Researcher: A tyrosine near the end of the target's chain stands out in a site made largely of strands and small side chains. The target is a phage tail protein from a Bacteroidales bacterium, possibly just one domain of it.

Target: MDGTRVFQYQLTIKYGTKLIKGLKTTGLKIKPNYEEILLKEQEGDPEEELIDYDTEMSIAGDTWERAASEAATHEDFETLREAASSGVSVAFVYGRMSSGEKIVSGNAKLQDWSEDAGSEKKAGSWSGSMKAVKGTVVFGTYSG

Starting nanobody: EVQLVESGGGLVQAGGSLRLSCVASGITVEDDMLAWYRQPPGNERDWVATILEDILIYADSVKGRFTVSRDNAKNTLYLQMNSLEPEDTATYYCWDIINQIWGQGTLVTVSS

Modelled complex:
């Protein structure tokens, strides 16, 4: 048995094609939804059928702005703030981006956006959730 | 205005190879998140593979046999299928995850 601790810096999310500047924490919640199946058979006990999944990623970080040189590789929190108010969906990839690792991808809408202002000596913080669009979520193996 | 057109399907013997193409318009394949799905006869569509930039994700059933690639100059996504088996028989679809647009599909039949 090869048990290895996974540190938070190894689990990340891409927002579209980009990393998120200032991202500090991520979380993944997956809830399979089942529905009772009424069968036209002699047996009385109902069976359950998987209908779909509720998949949500929590994200949080600091209000750091990206450098101009990072524009192609990173999003800043202001873009995420605008996305949360617009309801526009975006592609995501969540997990460890290392060959052979399992990752989650799909389309999601950013919601539940919250910001706390910083102080004179500390950057502010933000948090939100990315609710996956049903039918778009896949679990696969990273190969690149 | 996003369109995806698959081609390259056909009849192939088990153990053979086939390369499918998905020509895109209205998007740039280099910058989009695209996927291959397949629908076996009489069954639901199954996910095959996804590409986003240099991130490649494969279903376990095709890992090691199928390879996704793209040609940015031709704005085309490819699926190279090797070591084909009769259970790979399906209509293969290209799907734009971001815009949620499907192509028309191309049929692959693998005979034993």
């Amino acid at each position: 048995m090869d048990g290895t601790r996974v540190f938070q810096y190894q689990l990340t999310i891409k927002y579209g094609t980009k990393l998120i500047k200032g991202l500090k924490t991520t979380g993944l919640k997956i809830k399979p939804n089942y529905e009772e199946i009424l069968l036209k058979e002699q047996e009385g006990d109902p069976e359950e059928e998987l209908i779909d999944y509720d998949t949500e990623m929590s994200i949080a970080g600091d209000t750091w702005e990206r450098a101009a040189s990072e524009a192609a590789t990173h999003e800043d929190f202001e873009t995420l703030r605008e996305a949360a108010s617009s309801g526009v969906s975006v592609a995501f990839v969540y997990g460890r981006m290392s060959s052979g690792e399992k990752i989650v991808s799909g389309n999601a809408k950013l919601q539940d956006w919250s910001e706390d202002a910083g102080s004179e000596k500390k950057a502010g913080s933000w948090s939100g959730s990315m609710k996956a669009v049903k039918g778009t979520v896949v679990f696969g193996t990273y190969s690149g | 205005e996003v369109q995806l057109v698959e081609s390259g399907g056909g009849l192939v013997q088990a153990g053979g190879s086939l390369r499918l193409s998905c020509v895109a318009s209205g998007i740039t394949v280099e910058d989009d998140m695209l996927a291959w799905y397949r629908q076996p006869p009489g069954n639901e569509r199954d996910w095959v593979a996804t590409i986003l930039e240099d991130i490649l994700i494969y279903a376990d059933s095709v890992k090691g046999r199928f390879t996704v690639s793209r040609d940015n100059a031709k704005n085309t996504l490819y699926l190279q299928m090797n070591s084909l088996e009769p259970e790979d028989t399906a209509t293969y679809y290209c799907w734009d995850i971001i815009n949620q647009i499907w192509g028309q599909g191309t049929l692959v039949t693998v005979s034993s």

How are the variants judged?

Modeller: Nothing is measured in a lab: the structures are computed, and each effect is read from a predicted interface. Numbering runs sequentially along each chain, and every swap is in the nanobody.

Researcher: What does I57M do? In CDR2, I57 rests on the target's I103, G140 and T141.

Modeller: It is predicted to be advantageous and becomes the current lead. Methionine keeps I103 and G140 and trades T141 for S105, though binder Y58 loses its backbone hydrogen bond to T141. A longer, unbranched chain probably lies better across these strands.

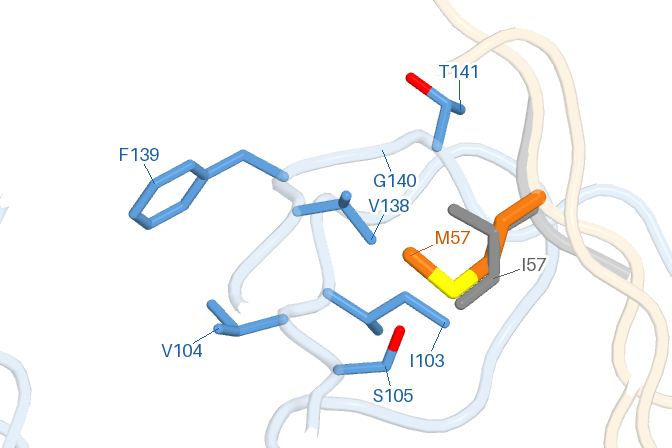
I57M near target I103, S105, G140 and T141, with the old side chain gray, the new one orange and target residues blue. In every panel, a dashed line is a polar contact in that particular model; the text follows the consensus of the predictions, so the two can differ.

Researcher: And E53Q, L56G and I98V together? E53 forms a salt bridge with target K14, L56 bonds backbone to backbone with S143, and I98 in CDR3 grazes A91.

Modeller: Predicted binding is far weaker, with no reliable pose. Glycine might loosen the backbone that pairs with S143, but this variant cannot separate the swaps.

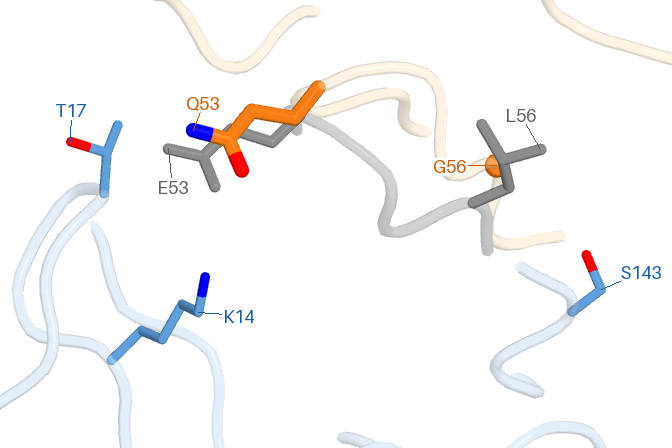
E53Q and L56G overlaid on the earlier pose, near target K14, T17 and S143.

Researcher: What about I98V alone, at that light contact with target A91?

Modeller: It is predicted to be tolerated, without improving on the current lead. Valine sits against A91 and binder M33 gains A91 and S105, while binder Q100 loses a hydrogen bond to S89. These changes may cancel out.

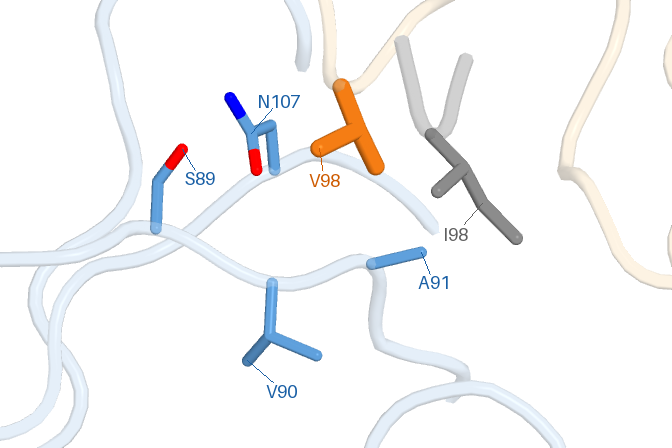
I98V beside target S89, V90, A91 and N107.

Researcher: And E53Q alone, at the salt bridge with target K14?

Modeller: Predicted binding is about the same, so the current lead stays. Glutamine only brushes K14 and T17, suggesting that the charge pair contributes little.

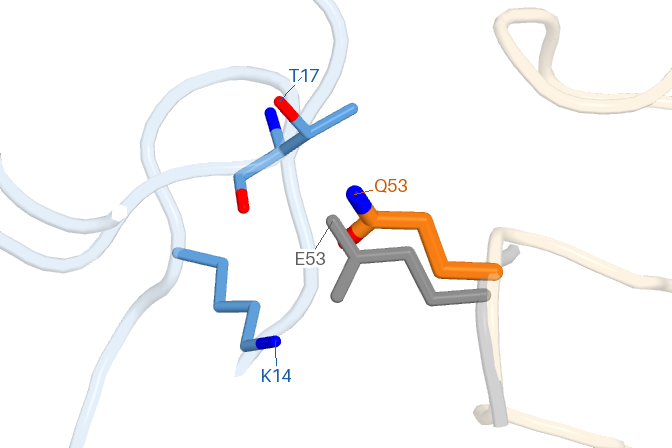
E53Q beside target K14 and T17.

Researcher: Take M33A, M57I and I97T. M33 in CDR1 touches target V93, and M57 covers I103, S105 and G140. I97 in CDR3 touches A91 and has a backbone hydrogen bond to N107.

Modeller: This variant is predicted to bind much more weakly and has no dependable pose. Losing hydrophobic surface in several loops could be responsible, though no single swap can be blamed.

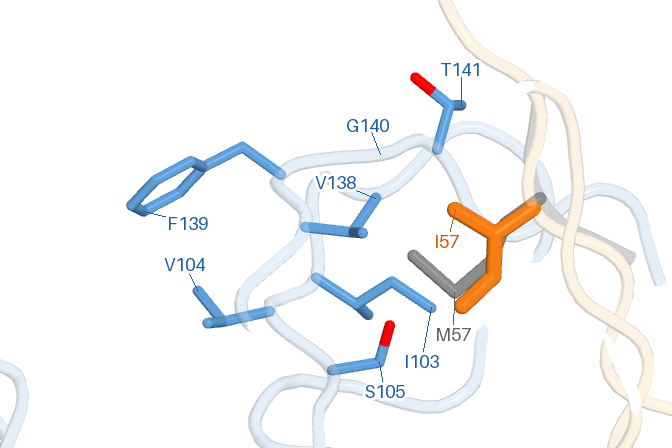
M57I near target I103, S105, G140 and T141.

Researcher: What happens with Y58R? This CDR2 tyrosine leans on target S143.

Modeller: The swap is predicted to be severely damaging, leaving the pose uncertain. A flexible, charged arginine presumably cannot replace a flat ring beside the target's strand.

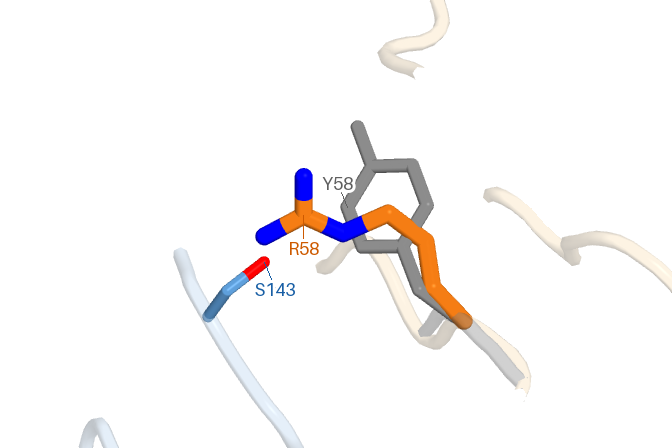
Y58R overlaid on the earlier pose, near target S143.

Researcher: How does L56A fare, given L56's backbone bond to target S143?

Modeller: Predicted binding is much weaker, and no convincing pose emerges. Alanine can make the same backbone bond, so the contacts don't explain this. The larger side chain may support the local shape of CDR2.

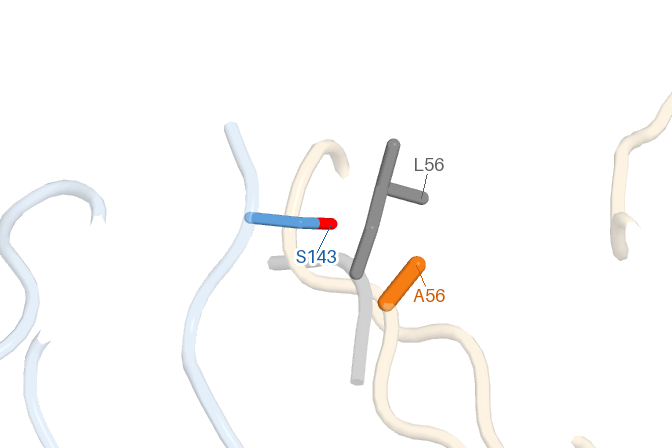
L56A beside target S143.

Researcher: And L56T, at the same backbone link to S143?

Modeller: It too is predicted to be very damaging, with no trustworthy pose. Threonine generally suits strands, so its polarity or modest size may be the problem.

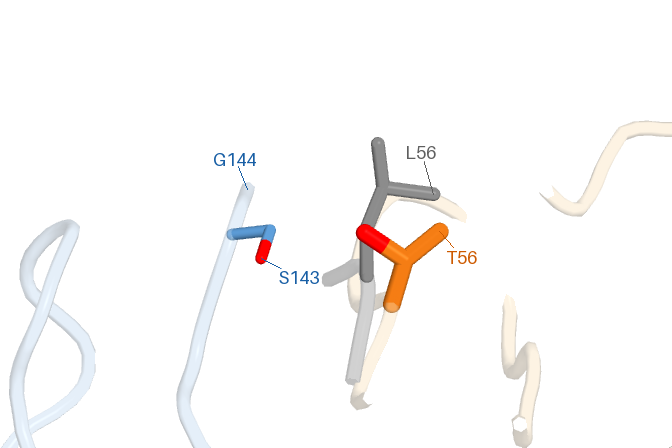
L56T beside target S143 and G144.

Researcher: Consider E53Q, I55V and I98V. E53 pairs with target K14, I55 in CDR2 touches K14, M97 and Y142, and I98 skims A91.

Modeller: The combination is predicted to bind more tightly, and all three swaps enter the current lead. Q53 rests on target T17, V55 on K14, V93 and Y142, and V98 on V90 and A91. Binder Y58 regains its backbone bond to T141 and M33 gains A91 and S105, although Q100 loses its bond to S89. Shorter side chains may let the surfaces settle together. The other swaps were neutral alone, which points toward I55V, but a joint effect is equally possible.

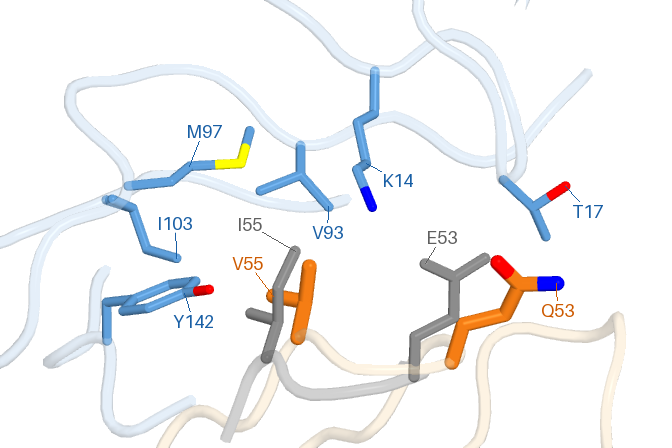
I55V and E53Q near target K14, T17, V93, M97 and Y142.

Researcher: What of E30K? This CDR1 glutamate has no lasting contact with the target.

Modeller: Predicted binding is essentially unchanged, and the swap isn't kept. Lysine makes no steady contact either, so the charge is probably too remote to matter.

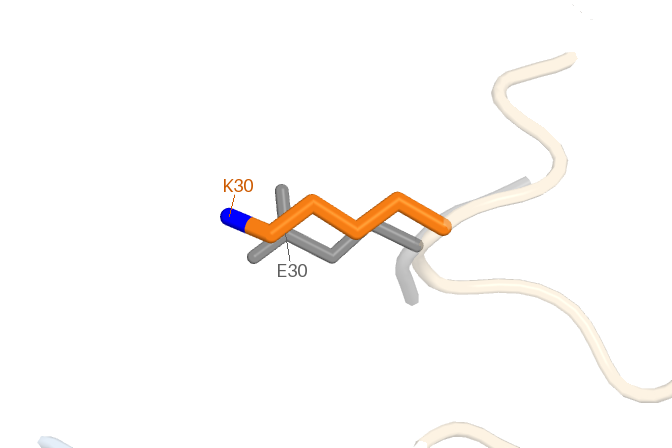
E30K, with no target residue close enough to draw.

Researcher: How about M57I, I97T and V98L? M57 spans target I103, S105, V138 and G140, I97 touches G106, N107 and T136, and V98 meets V90 and A91.

Modeller: Together they are predicted to be damaging. I57 exchanges S105 and V138 for T141, T97 has only a backbone bond to N107, and L98 keeps valine's partners. Binder W95 also loses T136. Reduced packing is a plausible cause, but the swaps aren't separable.

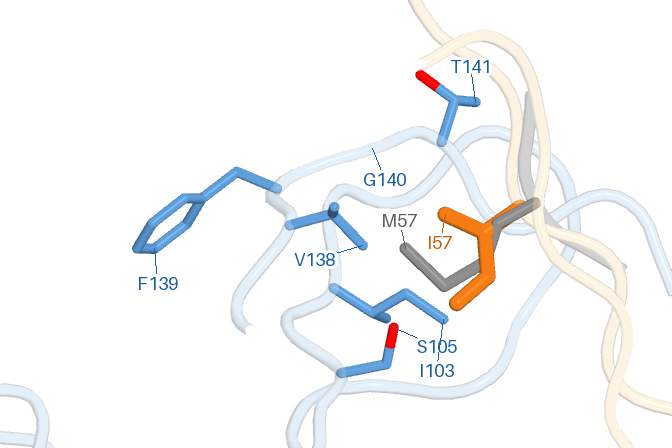
M57I near target I103, S105, V138, G140 and T141.

Researcher: And V98T, where valine lies against target V90 and A91?

Modeller: It is predicted to be tolerated, but valine stays. Threonine only just reaches A91 and N107, while contact with target G106 passes from binder I97 to M33. Close hydrophobic packing seems dispensable at position 98.

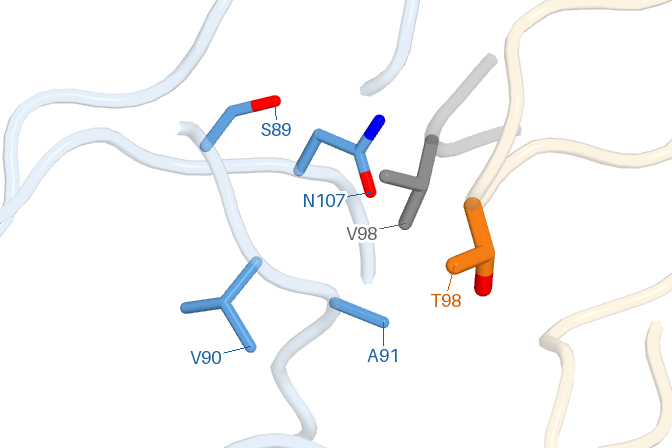
V98T beside target V90, A91 and N107.

Researcher: What does I97V do? I97 contacts target G106, N107 and T136.

Modeller: Predicted binding is stronger, making this the current lead. V97 keeps only G106, but binder V98 now packs against N107 and forms a backbone hydrogen bond to it, and M33 reaches G106. Trimming the side chain probably lets its neighbours move closer.

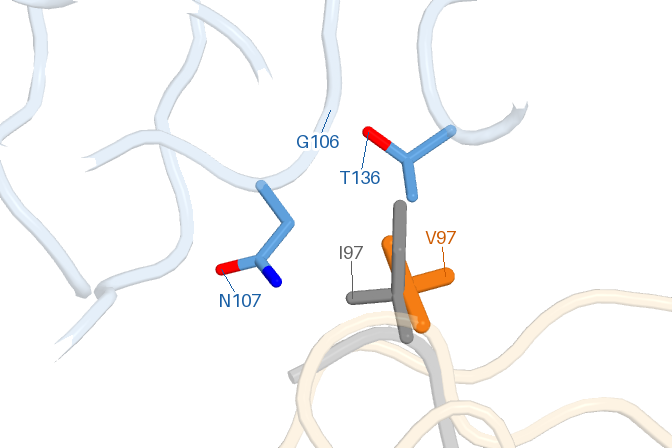
I97V beside target G106, N107 and T136.

Researcher: Take D54N, L56I and V97P. D54 in CDR2 grazes target Y142 and G144, L56 touches and bonds to S143, and V97 sits on G106.

Modeller: This variant is predicted to bind far more weakly, without a credible pose. Proline could distort CDR3, or losing the aspartate could unsettle CDR2, but the cause is unresolved.

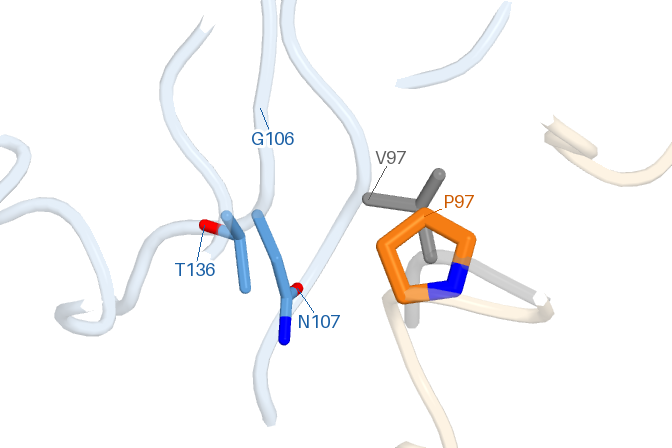
V97P overlaid on the earlier pose, near target G106, N107 and T136.

Researcher: And L56F, where leucine both packs against and bonds to target S143?

Modeller: Predicted binding holds about level, so leucine stays. Phenylalanine preserves both interactions, suggesting there is room for a large hydrophobic group.

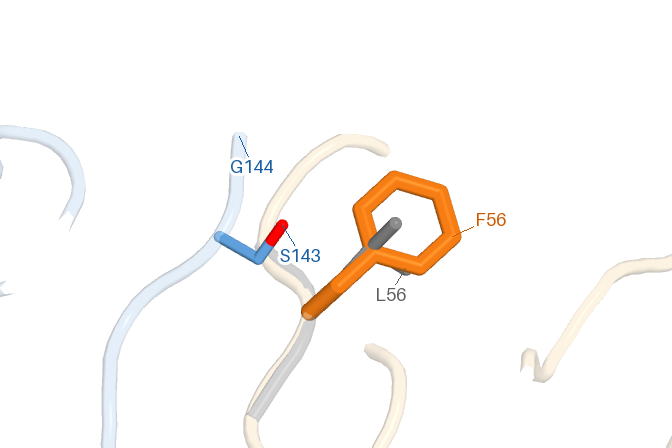
L56F beside target S143 and G144.

Researcher: What about D54L, given D54's faint contact with target Y142 and G144?

Modeller: It is predicted to be heavily damaging, and the pose becomes unreliable. Such slight contacts don't account for that. Aspartate often stabilizes tight turns, so it may shape CDR2.

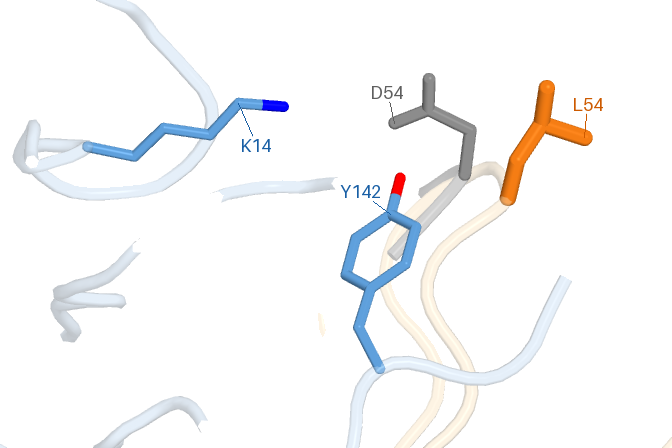
D54L near target K14 and Y142.

Researcher: And L56V, again where leucine packs and bonds with target S143?

Modeller: The swap is predicted to be tolerated, leaving the current lead in place. Valine keeps the backbone bond but loses the packing, and binder M57 gains target F139. Its contrast with the similarly shaped threonine suggests that hydrophobicity matters, although threonine and alanine were tried in an earlier lead.

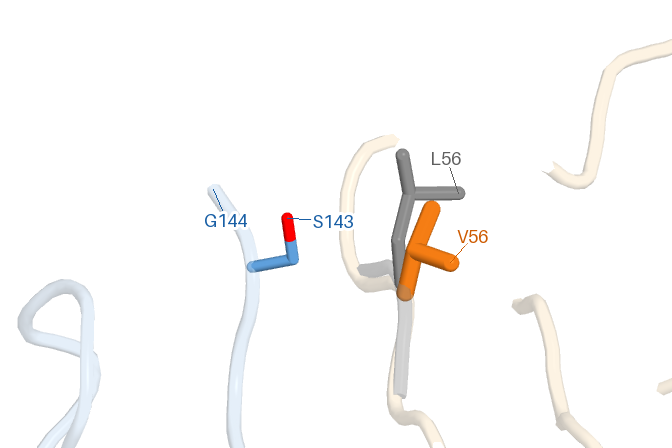
L56V beside target S143 and G144.

Researcher: Which design is best overall?

Modeller: The one carrying E53Q, I55V, I57M, I97V and I98V. It has a confidently modelled interface and is predicted to bind far more tightly than the start.

Final nanobody: EVQLVESGGGLVQAGGSLRLSCVASGITVEDDMLAWYRQPPGNERDWVATILQDVLMYADSVKGRFTVSRDNAKNTLYLQMNSLEPEDTATYYCWDVVNQIWGQGTLVTVSS

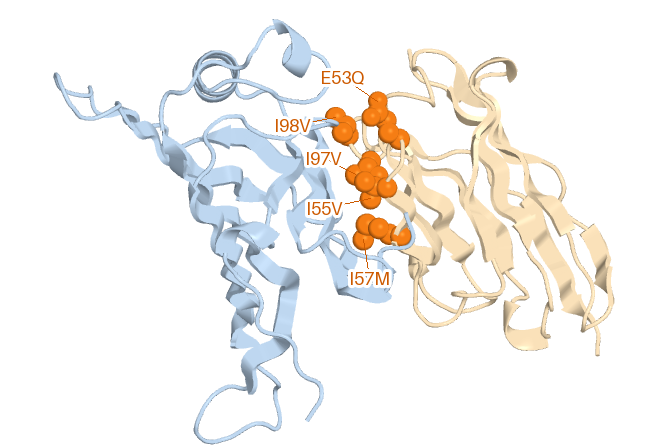
The final complex, with the target pale blue, the binder pale orange and side chains that differ from the start as orange spheres.

Researcher: So what does this target want from a binder?

Modeller: The predictions favor a CDR2 that pairs with the target's backbone, joining binder position 56 to S143 and 58 to T141. They favor leucine, valine or phenylalanine at 56, tyrosine at 58, aspartate at 54, and methionine at 57 stretching across target I103, S105, V138 and G140.

Compact valines suit binder position 55 against target V93 and Y142, position 97 against G106, and position 98 against A91 and N107. Binder M33 covers A91, S105 and G106. In the framework, W47 lies on target V138 to G140 and D60 forms a salt bridge with K102, though neither was varied.

Charge at binder positions 30 and 53 appears to matter little. The predictions argue against alanine or threonine at 56, arginine at 58 and leucine at 54, even though that last position hardly meets the target.